# Fitting an antibody to a bacterial ferredoxin domain

A glutamine on a short helix stands out at this site, a polar side chain wedged in sequence between an isoleucine and a phenylalanine. It belongs to our target, a bacterial 4Fe-4S ferredoxin-type domain-containing protein, and the binder is an antibody Fv. Every structure and outcome here comes from computation, with nothing measured in a lab.

Target: MAEIRIDKDKCKGCFLCIQFCPLNCLEASQDLNKRGNQYAKKREGKKCAGCGNCYLVCPDVCIELYE

Starting antibody: VH: QVQLVQSGSELKKPGASVKVSCKASEYTSTDLIMNWVKQAPGQGFEWMGWIIIRAGKPTYAQGFTGRFVFSLDTSVSTAYLQISSLKAEDTATYYCANVTDNGLDYWGQGTTVTVSS VL: DVVMTQTPPSLPVNPGEPASISCRSSQSLLQNYGITFLHWYLQKPGQSPQLLIYKVSNRASGVPDRFSGSGSGTDFTLKISWVEAEDVGVYFCSQLLRGRITFGGGTKLEIK

Predicted structure:
Amino acid sequence: MAEIRIDKDKCKGCFLCIQFCPLNCLEASQDLNKRGNQYAKKREGKKCAGCGNCYLVCPDVCIELYE
Amino acid sequence: QVQLVQSGSELKKPGASVKVSCKASEYTSTDLIMNWVKQAPGQGFEWMGWIIIRAGKPTYAQGFTGRFVFSLDTSVSTAYLQISSLKAEDTATYYCANVTDNGLDYWGQGTTVTVSS
Amino acid sequence: DVVMTQTPPSLPVNPGEPASISCRSSQSLLQNYGITFLHWYLQKPGQSPQLLIYKVSNRASGVPDRFSGSGSGTDFTLKISWVEAEDVGVYFCSQLLRGRITFGGGTKLEIK
Repeated sequence: MAEIRIDKDKCKGCFLCIQFCPLNCLEASQDLNKRGNQYAKKREGKKCAGCGNCYLVCPDVCIELYE
Repeated sequence: QVQLVQSGSELKKPGASVKVSCKASEYTSTDLIMNWVKQAPGQGFEWMGWIIIRAGKPTYAQGFTGRFVFSLDTSVSTAYLQISSLKAEDTATYYCANVTDNGLDYWGQGTTVTVSS
Repeated sequence: DVVMTQTPPSLPVNPGEPASISCRSSQSLLQNYGITFLHWYLQKPGQSPQLLIYKVSNRASGVPDRFSGSGSGTDFTLKISWVEAEDVGVYFCSQLLRGRITFGGGTKLEIK
């Protein structure tokens, strides 16, 4: 349905996006980004309904939703 | 910083409705995640749910999925809590509060709703 | 939902003495990414709550360093290394898990 794109190197690892995703489409990475943080990433096999909560709650992290 | 200003306290009869407003200051971020919190007299807090001001999509806590409606007017950065069919047990102070990863960091001053026959 | 059990419900303390407040969650608040959304608030008489401690141990802006938080998993503690008259009020813990918030029942701190 919707595609989630995350600029991993902008993520500070606060993970509000995970807390506010009703479909559990996001998870914390196992590796670190260039800033030294775990970052939010799309869970494999989960389908996003495009609610927009994740990009709306994420401070300074660029999450984009595409149709 | 964010300032949240709530509407004035109200005295209501059972069966009436009330609508509490919570206005975010004009110099605040439009990305607020507004929570509603109930504090009955002499009691602790009950989280009622949240609404993202910019998106208008509410989520309700268990126990607050019936007579309670969260809404907003995005043009004035104002969130609303409406309680219909008021009961004595709705007597409480209702707070709006913003949540971030640092918790409920900004609270309104509270609106006391008193339901009395 | 996560139940937060807070003890004691009432805490009379002499000025200058330490105070300790416990908060226990019904399920672990540990996340695999090292952040625990466990926070502490103070509601002074007649006021709205104010944030004291966030993410277990971080003091909010303007909070004196005599306030400290600790804990992990299910057991969390707020400590006041010495109590002053201005500390009177009700202290609450809270947690955020899966987008849902619950609060402890509160601890009323009073000066003896």

Numbering is sequential along each chain. Antibody residues carry a VH or VL label, and unlabelled ones belong to the target. The glutamine is Q19, and VL surrounds it, while VH covers F20 and the helical pair L56 and V57. Each design is built on the current lead and compared with it.

## The L56 helix and its neighbours

Q: VH I52 packs on L56, while VH V99 has no steady target contact. Is VH I52L/V99T worth making?

A: Probably, yes. A gain in binding is predicted, and this becomes the current lead. VH L52 reaches N53, L56 and V57, and VH L32 now meets V57 and P59. Leucine may fit this helix better, though VH T99, still without steady contact, could contribute.

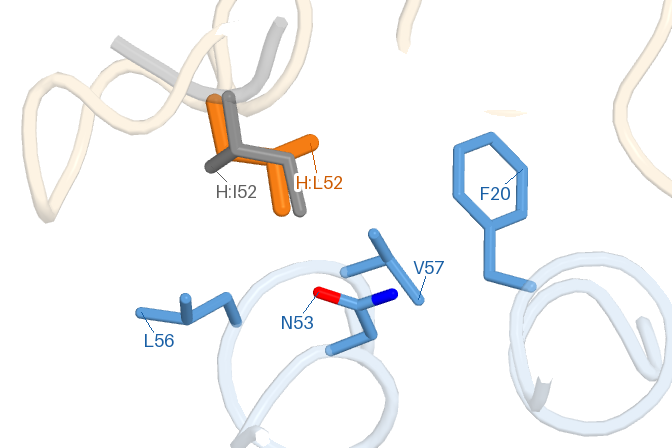
VH I52L near target F20, N53, L56 and V57, with the old side chain gray, the new one orange and the target blue. Here and below, any dashes link polar atoms that lie close in one sampled model; the description keeps to bonds found in a majority of the models.

Q: VH I33 touches F20 and V57, VH A55 touches L56, and the VL R98 backbone hydrogen-bonds to Q19. What would you anticipate from VH I33V/A55G with VL R98L?

A: A predicted decline. VL L98 keeps the backbone bond, but VH V33 loses V57, VH G55 loses L56, and VH R54 and VH K57 each drop a hydrogen bond. Trimming two side chains plausibly loosens the fit.

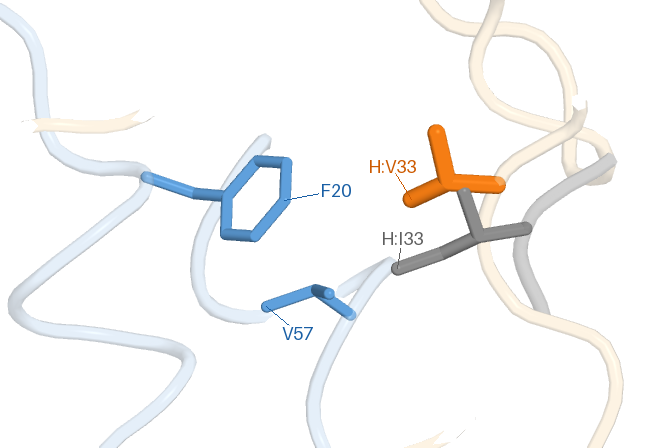
VH I33V beside target F20 and V57.

## Around Q19 and F20

Q: VL Q31 grazes Q19, and the backbones of VL R98 and VL G99 hydrogen-bond to it. Is binding worse or better with VL Q31K/R98K/G99T?

A: Much worse, by prediction, with no reliable pose. Threonine may disfavor a backbone shape that glycine allows, but any of the three changes could be responsible.

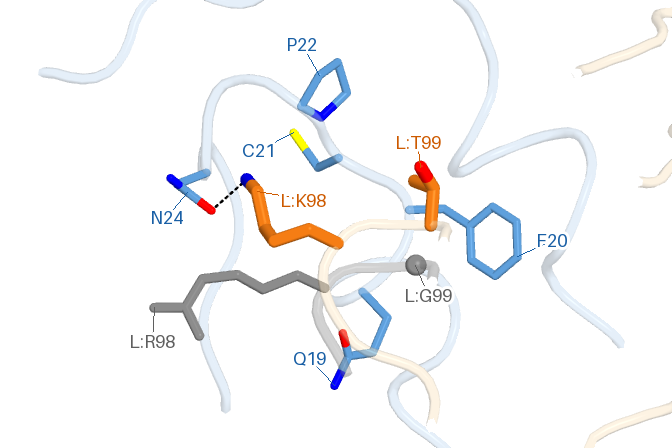
VL R98K/G99T near target Q19, F20 and N24.

Q: VH I33 sits on F20 and V57, and VH L52 on N53, L56 and V57. VL Y33 packs against F15, I18 and A28 and hydrogen-bonds to Q19. Does VH I33P/L52F with VL Y33N reduce affinity?

A: Yes, predicted affinity decreases, and the placement becomes uncertain. Three well-packed side chains change shape at once, so the cause cannot be isolated.

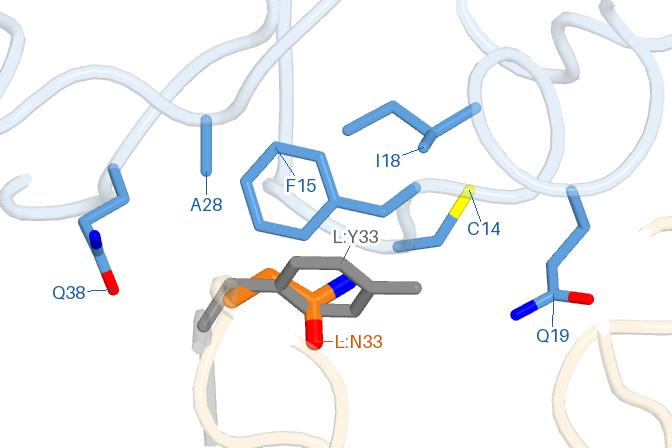
VL Y33N, overlaid on the earlier pose, near target F15, I18, Q19 and A28.

Q: VL F37 rests on L16 and Q19, while VL L97 only brushes Q19. Verdict on VL F37W/L97E?

A: Neutral in the model, so the lead stays. VL W37 adds F15, and VL E97 remains peripheral. VL I35 loses C14 and VL G99 loses one bond to Q19, perhaps offsetting the larger ring's packing.

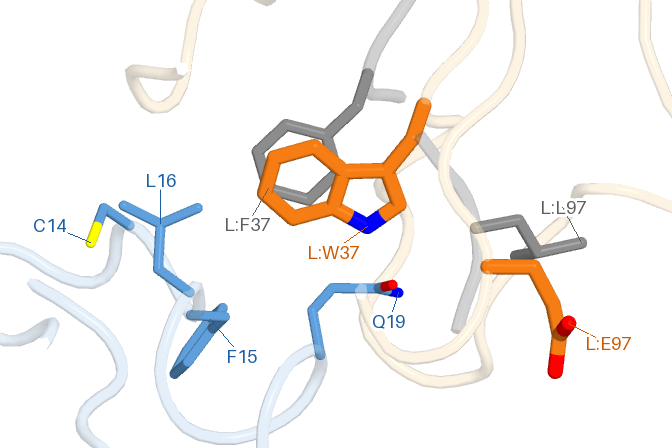
VL F37W/L97E with target C14, F15, L16 and Q19.

## From Y55 across to L16

Q: VH R54 packs on target Y55 and hydrogen-bonds to it, backbone included. VL L97 skims Q19. Is VH R54Y with VL L97R worth it?

A: Probably not; binding is predicted to fall sharply, and no convincing pose emerges. Tyrosine cannot reproduce arginine's fan of hydrogen-bond donors, which may matter, although the VL change is an untested alternative explanation.

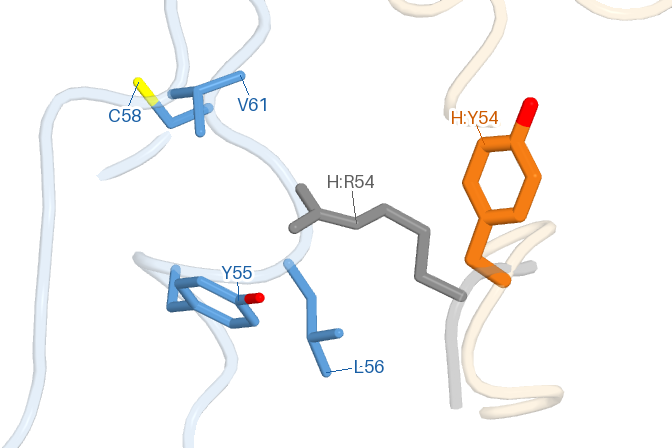
VH R54Y near target Y55, L56, C58 and V61.

Q: If you tried VL F37N alone, replacing the ring against L16 and Q19, what would you expect?

A: A decline in modelled binding, without a dependable pose. Since the design with tryptophan held level, this position seems to need a broad surface that small, polar asparagine lacks.

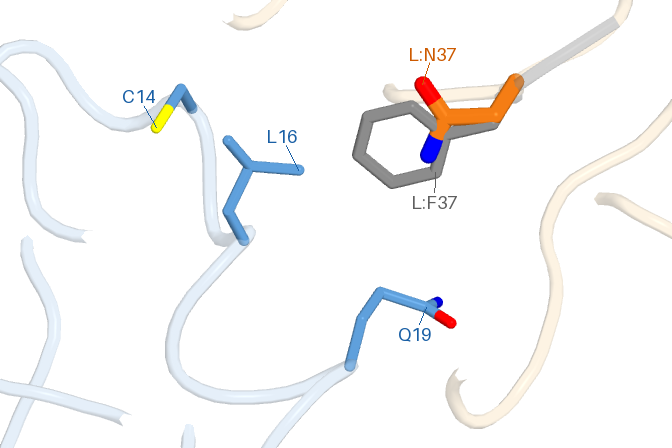
VL F37N, overlaid on the earlier pose, near target C14, L16 and Q19.

## The V57 patch

Q: VH I33 bridges F20 and V57. Is binding worse or better with VH I33L?

A: Worse, the prediction says, and the docking is unclear. Leucine matches isoleucine in size but branches farther from the backbone, so shape probably counts here as well as hydrophobicity.

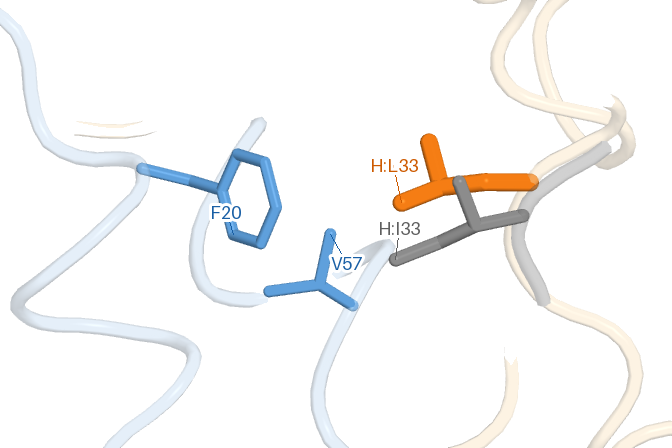
VH I33L beside target F20 and V57.

Q: VH L32 lies against V57 and P59, and VH A55 against L56. Does VH L32Y/A55Y reduce affinity?

A: Yes, computed affinity drops steeply. With no trustworthy pose to inspect, crowding by one or both rings is only a guess.

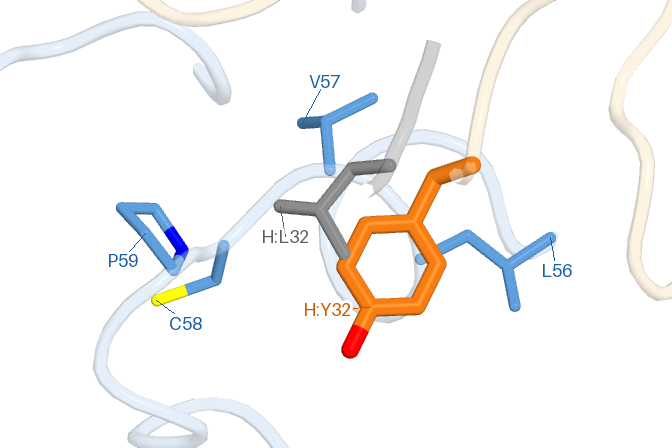
VH L32Y near target L56, V57, C58 and P59.

## The VL loops at Q19

Q: VL Q31 lightly touches Q19, and VL R98 binds it through the backbone. Verdict on VL Q31K/R98I?

A: Strongly detrimental in the prediction, with no settled pose. Both designs containing VL Q31K fare very badly, which casts suspicion on it, but it never appears alone.

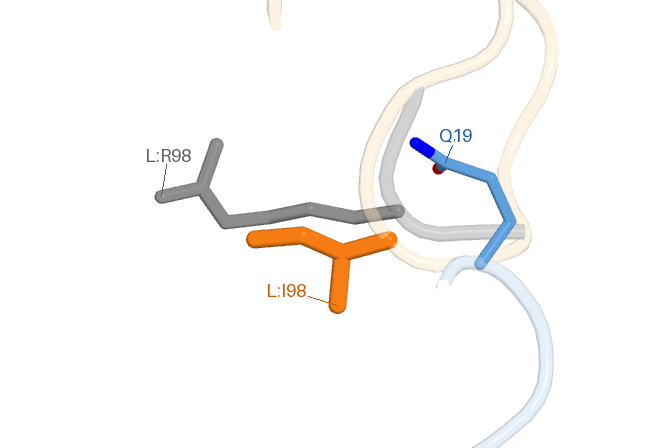
VL R98I beside target Q19.

Q: VH A55 packs on L56, while VL R98 and VL G99 hold Q19 with their backbones. Is VH A55G with VL R98K/G99T worth a try?

A: Probably not; weaker binding is expected, and the pose is unresolved. The VL pair features in a second setback, now without VL Q31K, though losing the VH methyl group could also hurt.

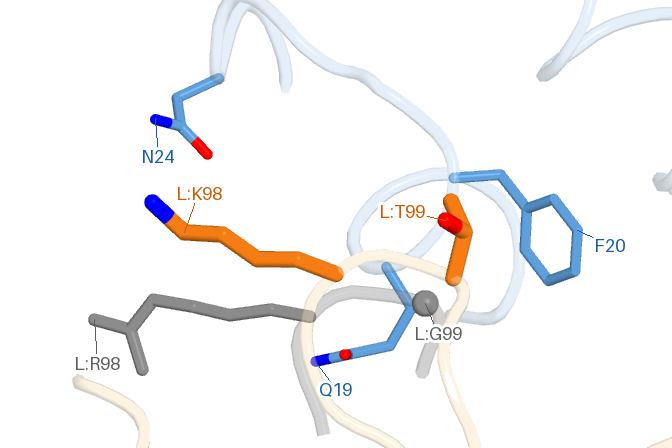
VL R98K/G99T near target Q19, F20 and N24.

Q: Neither VH N102 nor VL N32 contacts the target steadily, and VL R98 has its backbone bond to Q19. What would you anticipate from VH N102R with VL N32S/R98N?

A: A predicted improvement, and all three changes enter the current lead. VL N98 keeps the backbone bond, and the other two still make no steady contact. VL I35 loses its packing on C14 and VL G99 one bond to Q19, so the contacts do not explain the gain.

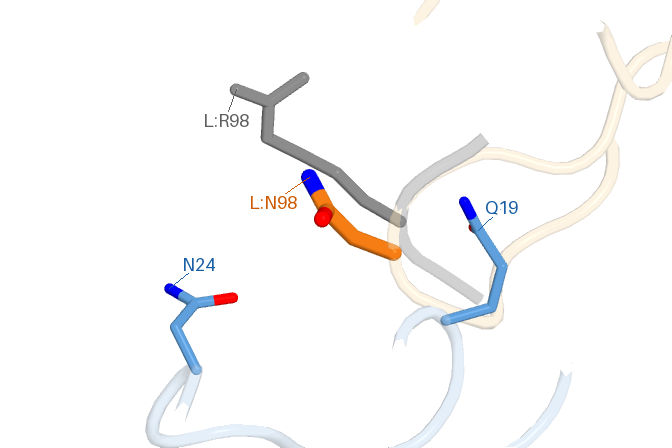
VL R98N near target Q19 and N24.

Q: VL L96 packs against Q19. Is binding worse or better with VL L96S?

A: Far worse, as modelled. Serine hydrogen-bonds to Q19, and a few contacts appear elsewhere, including VH R54 to the C58 backbone. However, VL Y33 loses F15 and its own bond to Q19, and VH D101 loses L16. Leucine's bulk seems to keep its neighbours seated.

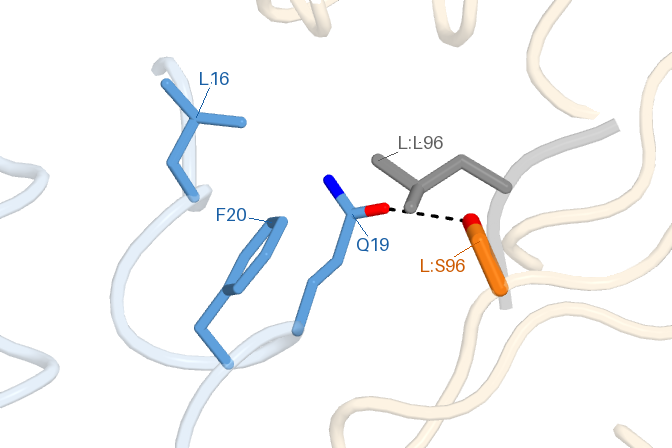
VL L96S with target L16, Q19 and F20.

## The C14 edge and the VH loops

Q: VH D101 packs on C14 and L16, VL I35 grazes G13, C14 and F15, and VL L96 meets Q19. Does VH D101E with VL I35L/L96S reduce affinity?

A: Yes, affinity is predicted to decrease. VL L35 gains F15 and I18, and VL S96 bonds to Q19, but VH E101 keeps only C14. VL Y33 loses F15, I18 and its Q19 bond, echoing the disturbance with the serine alone.

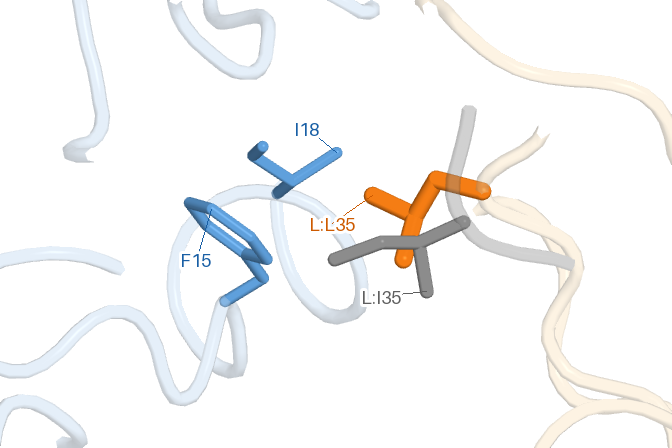
VL I35L near target F15 and I18, with the old binder overlaid on the new pose.

Q: VH D101 lies on C14 and L16, and VL F37 on Q19. Verdict on VH D101E with VL F37N?

A: Detrimental to computed binding. Both new side chains make only glancing contact with those partners. VL F37N is unfavorable by itself, so the glutamate's share is unknown.

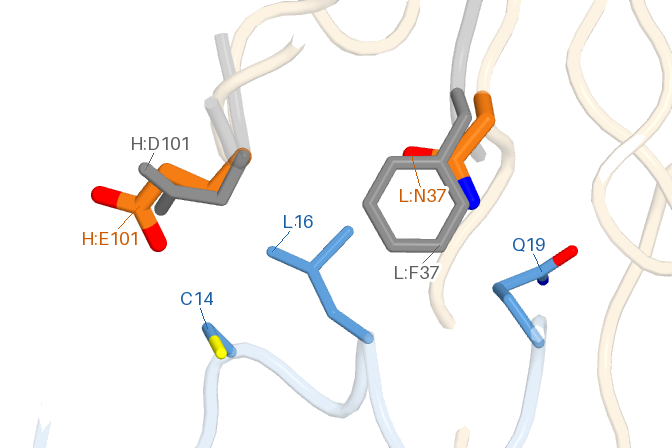
VH D101E and VL F37N with target C14, L16 and Q19.

Q: VH D31 has no steady contact with the target. Is VH D31V worthwhile?

A: Probably, yes. Stronger binding is predicted, making this the current lead. Valine makes no steady contact either, but VH R54 gains a hydrogen bond to the C58 backbone. The effect looks indirect, perhaps because removing a negative charge frees the arginine or shifts the loop.

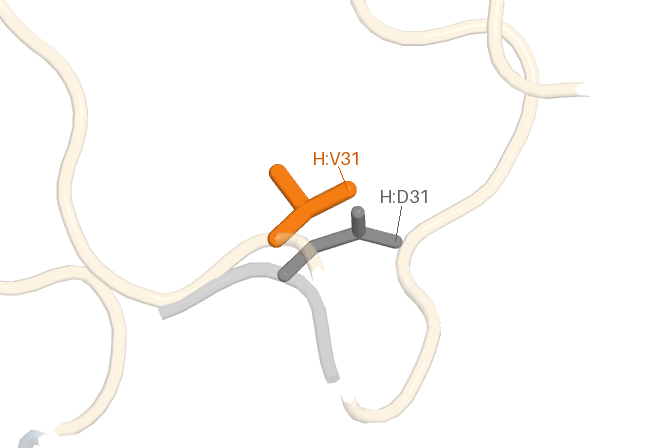
VH D31V, with no target residue close enough to be drawn.

Q: In this lead, VH D101 still touches C14 and L16, and VL F37 touches Q19. What would you expect from VH D101E with VL F37N here?

A: A decline in predicted binding again. VH E101 holds only C14, and VL N37 hardly reaches Q19. The bonds from VH R54 to C58 and VL Y33 to Q19 also disappear, suggesting a disturbance across the interface.

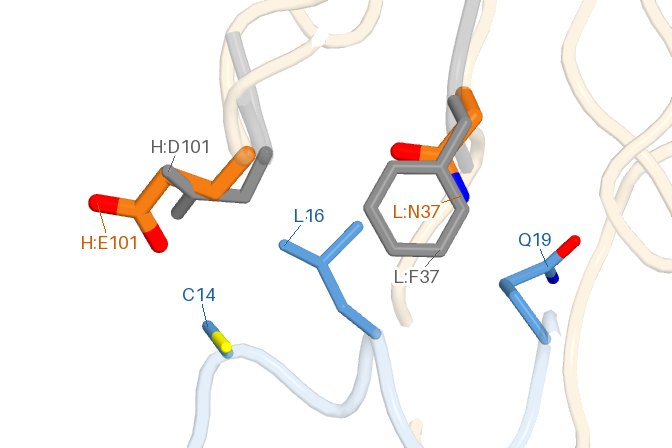
VH D101E and VL F37N near target C14, L16 and Q19.

Q: VH I33 still spans F20 and V57. Is binding worse or better with VH I33A?

A: Much worse in the model. Alanine makes no steady contact, and although VL F37 picks up L16, that apparently cannot replace the lost hydrophobic bridge.

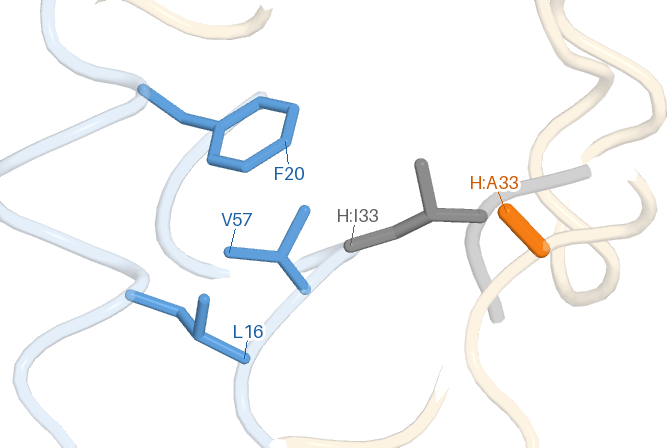
VH I33A near target L16, F20 and V57.

## What this target wants

The best design carries VH D31V/I52L/V99T/N102R and VL N32S/R98N. It is predicted to bind far better than the starting antibody, though confidence in its interface is only moderate.

Final antibody: VH: QVQLVQSGSELKKPGASVKVSCKASEYTSTVLIMNWVKQAPGQGFEWMGWILIRAGKPTYAQGFTGRFVFSLDTSVSTAYLQISSLKAEDTATYYCANTTDRGLDYWGQGTTVTVSS VL: DVVMTQTPPSLPVNPGEPASISCRSSQSLLQSYGITFLHWYLQKPGQSPQLLIYKVSNRASGVPDRFSGSGSGTDFTLKISWVEAEDVGVYFCSQLLNGRITFGGGTKLEIK

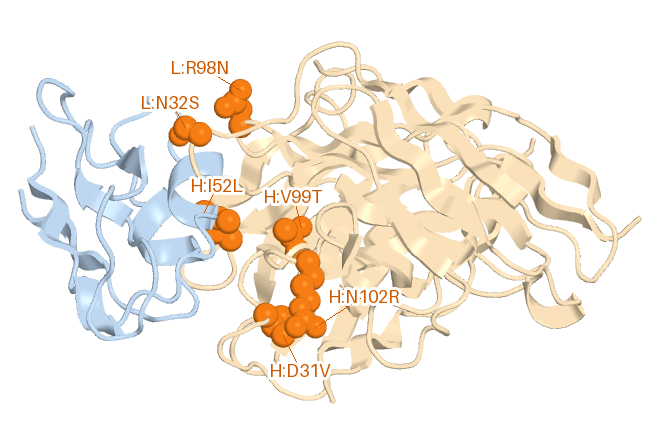
The final complex, with the target pale blue, the binder pale orange and the changed side chains as orange spheres.

The predictions favor closely fitted hydrophobic side chains over F20, L56 and V57. VH I33 is the clearest case, since both leucine and alanine do worse. VH L32, VH W50, VH L52 and VH A55 complete that surface, while VH R54 and VH K57 supply long hydrogen-bond donors to the target backbone.

Around Q19, they favor leucine at VL 96, an aromatic ring at VL 37, and VL Y33 reaching across F15, I18 and A28. The backbones of VL N98 and VL G99 provide hydrogen bonds, and VH D101 covers C14 and L16. Off the contact surface, valine is preferred to aspartate at VH 31.

The models argue against shrinking the packed side chains or trading their bulk for a polar group, even one that makes a new hydrogen bond. Tyrosines at VH 32, 54 or 55, VH D101E, VL Q31K and VL G99T also deserve caution, though each is tested only alongside other changes.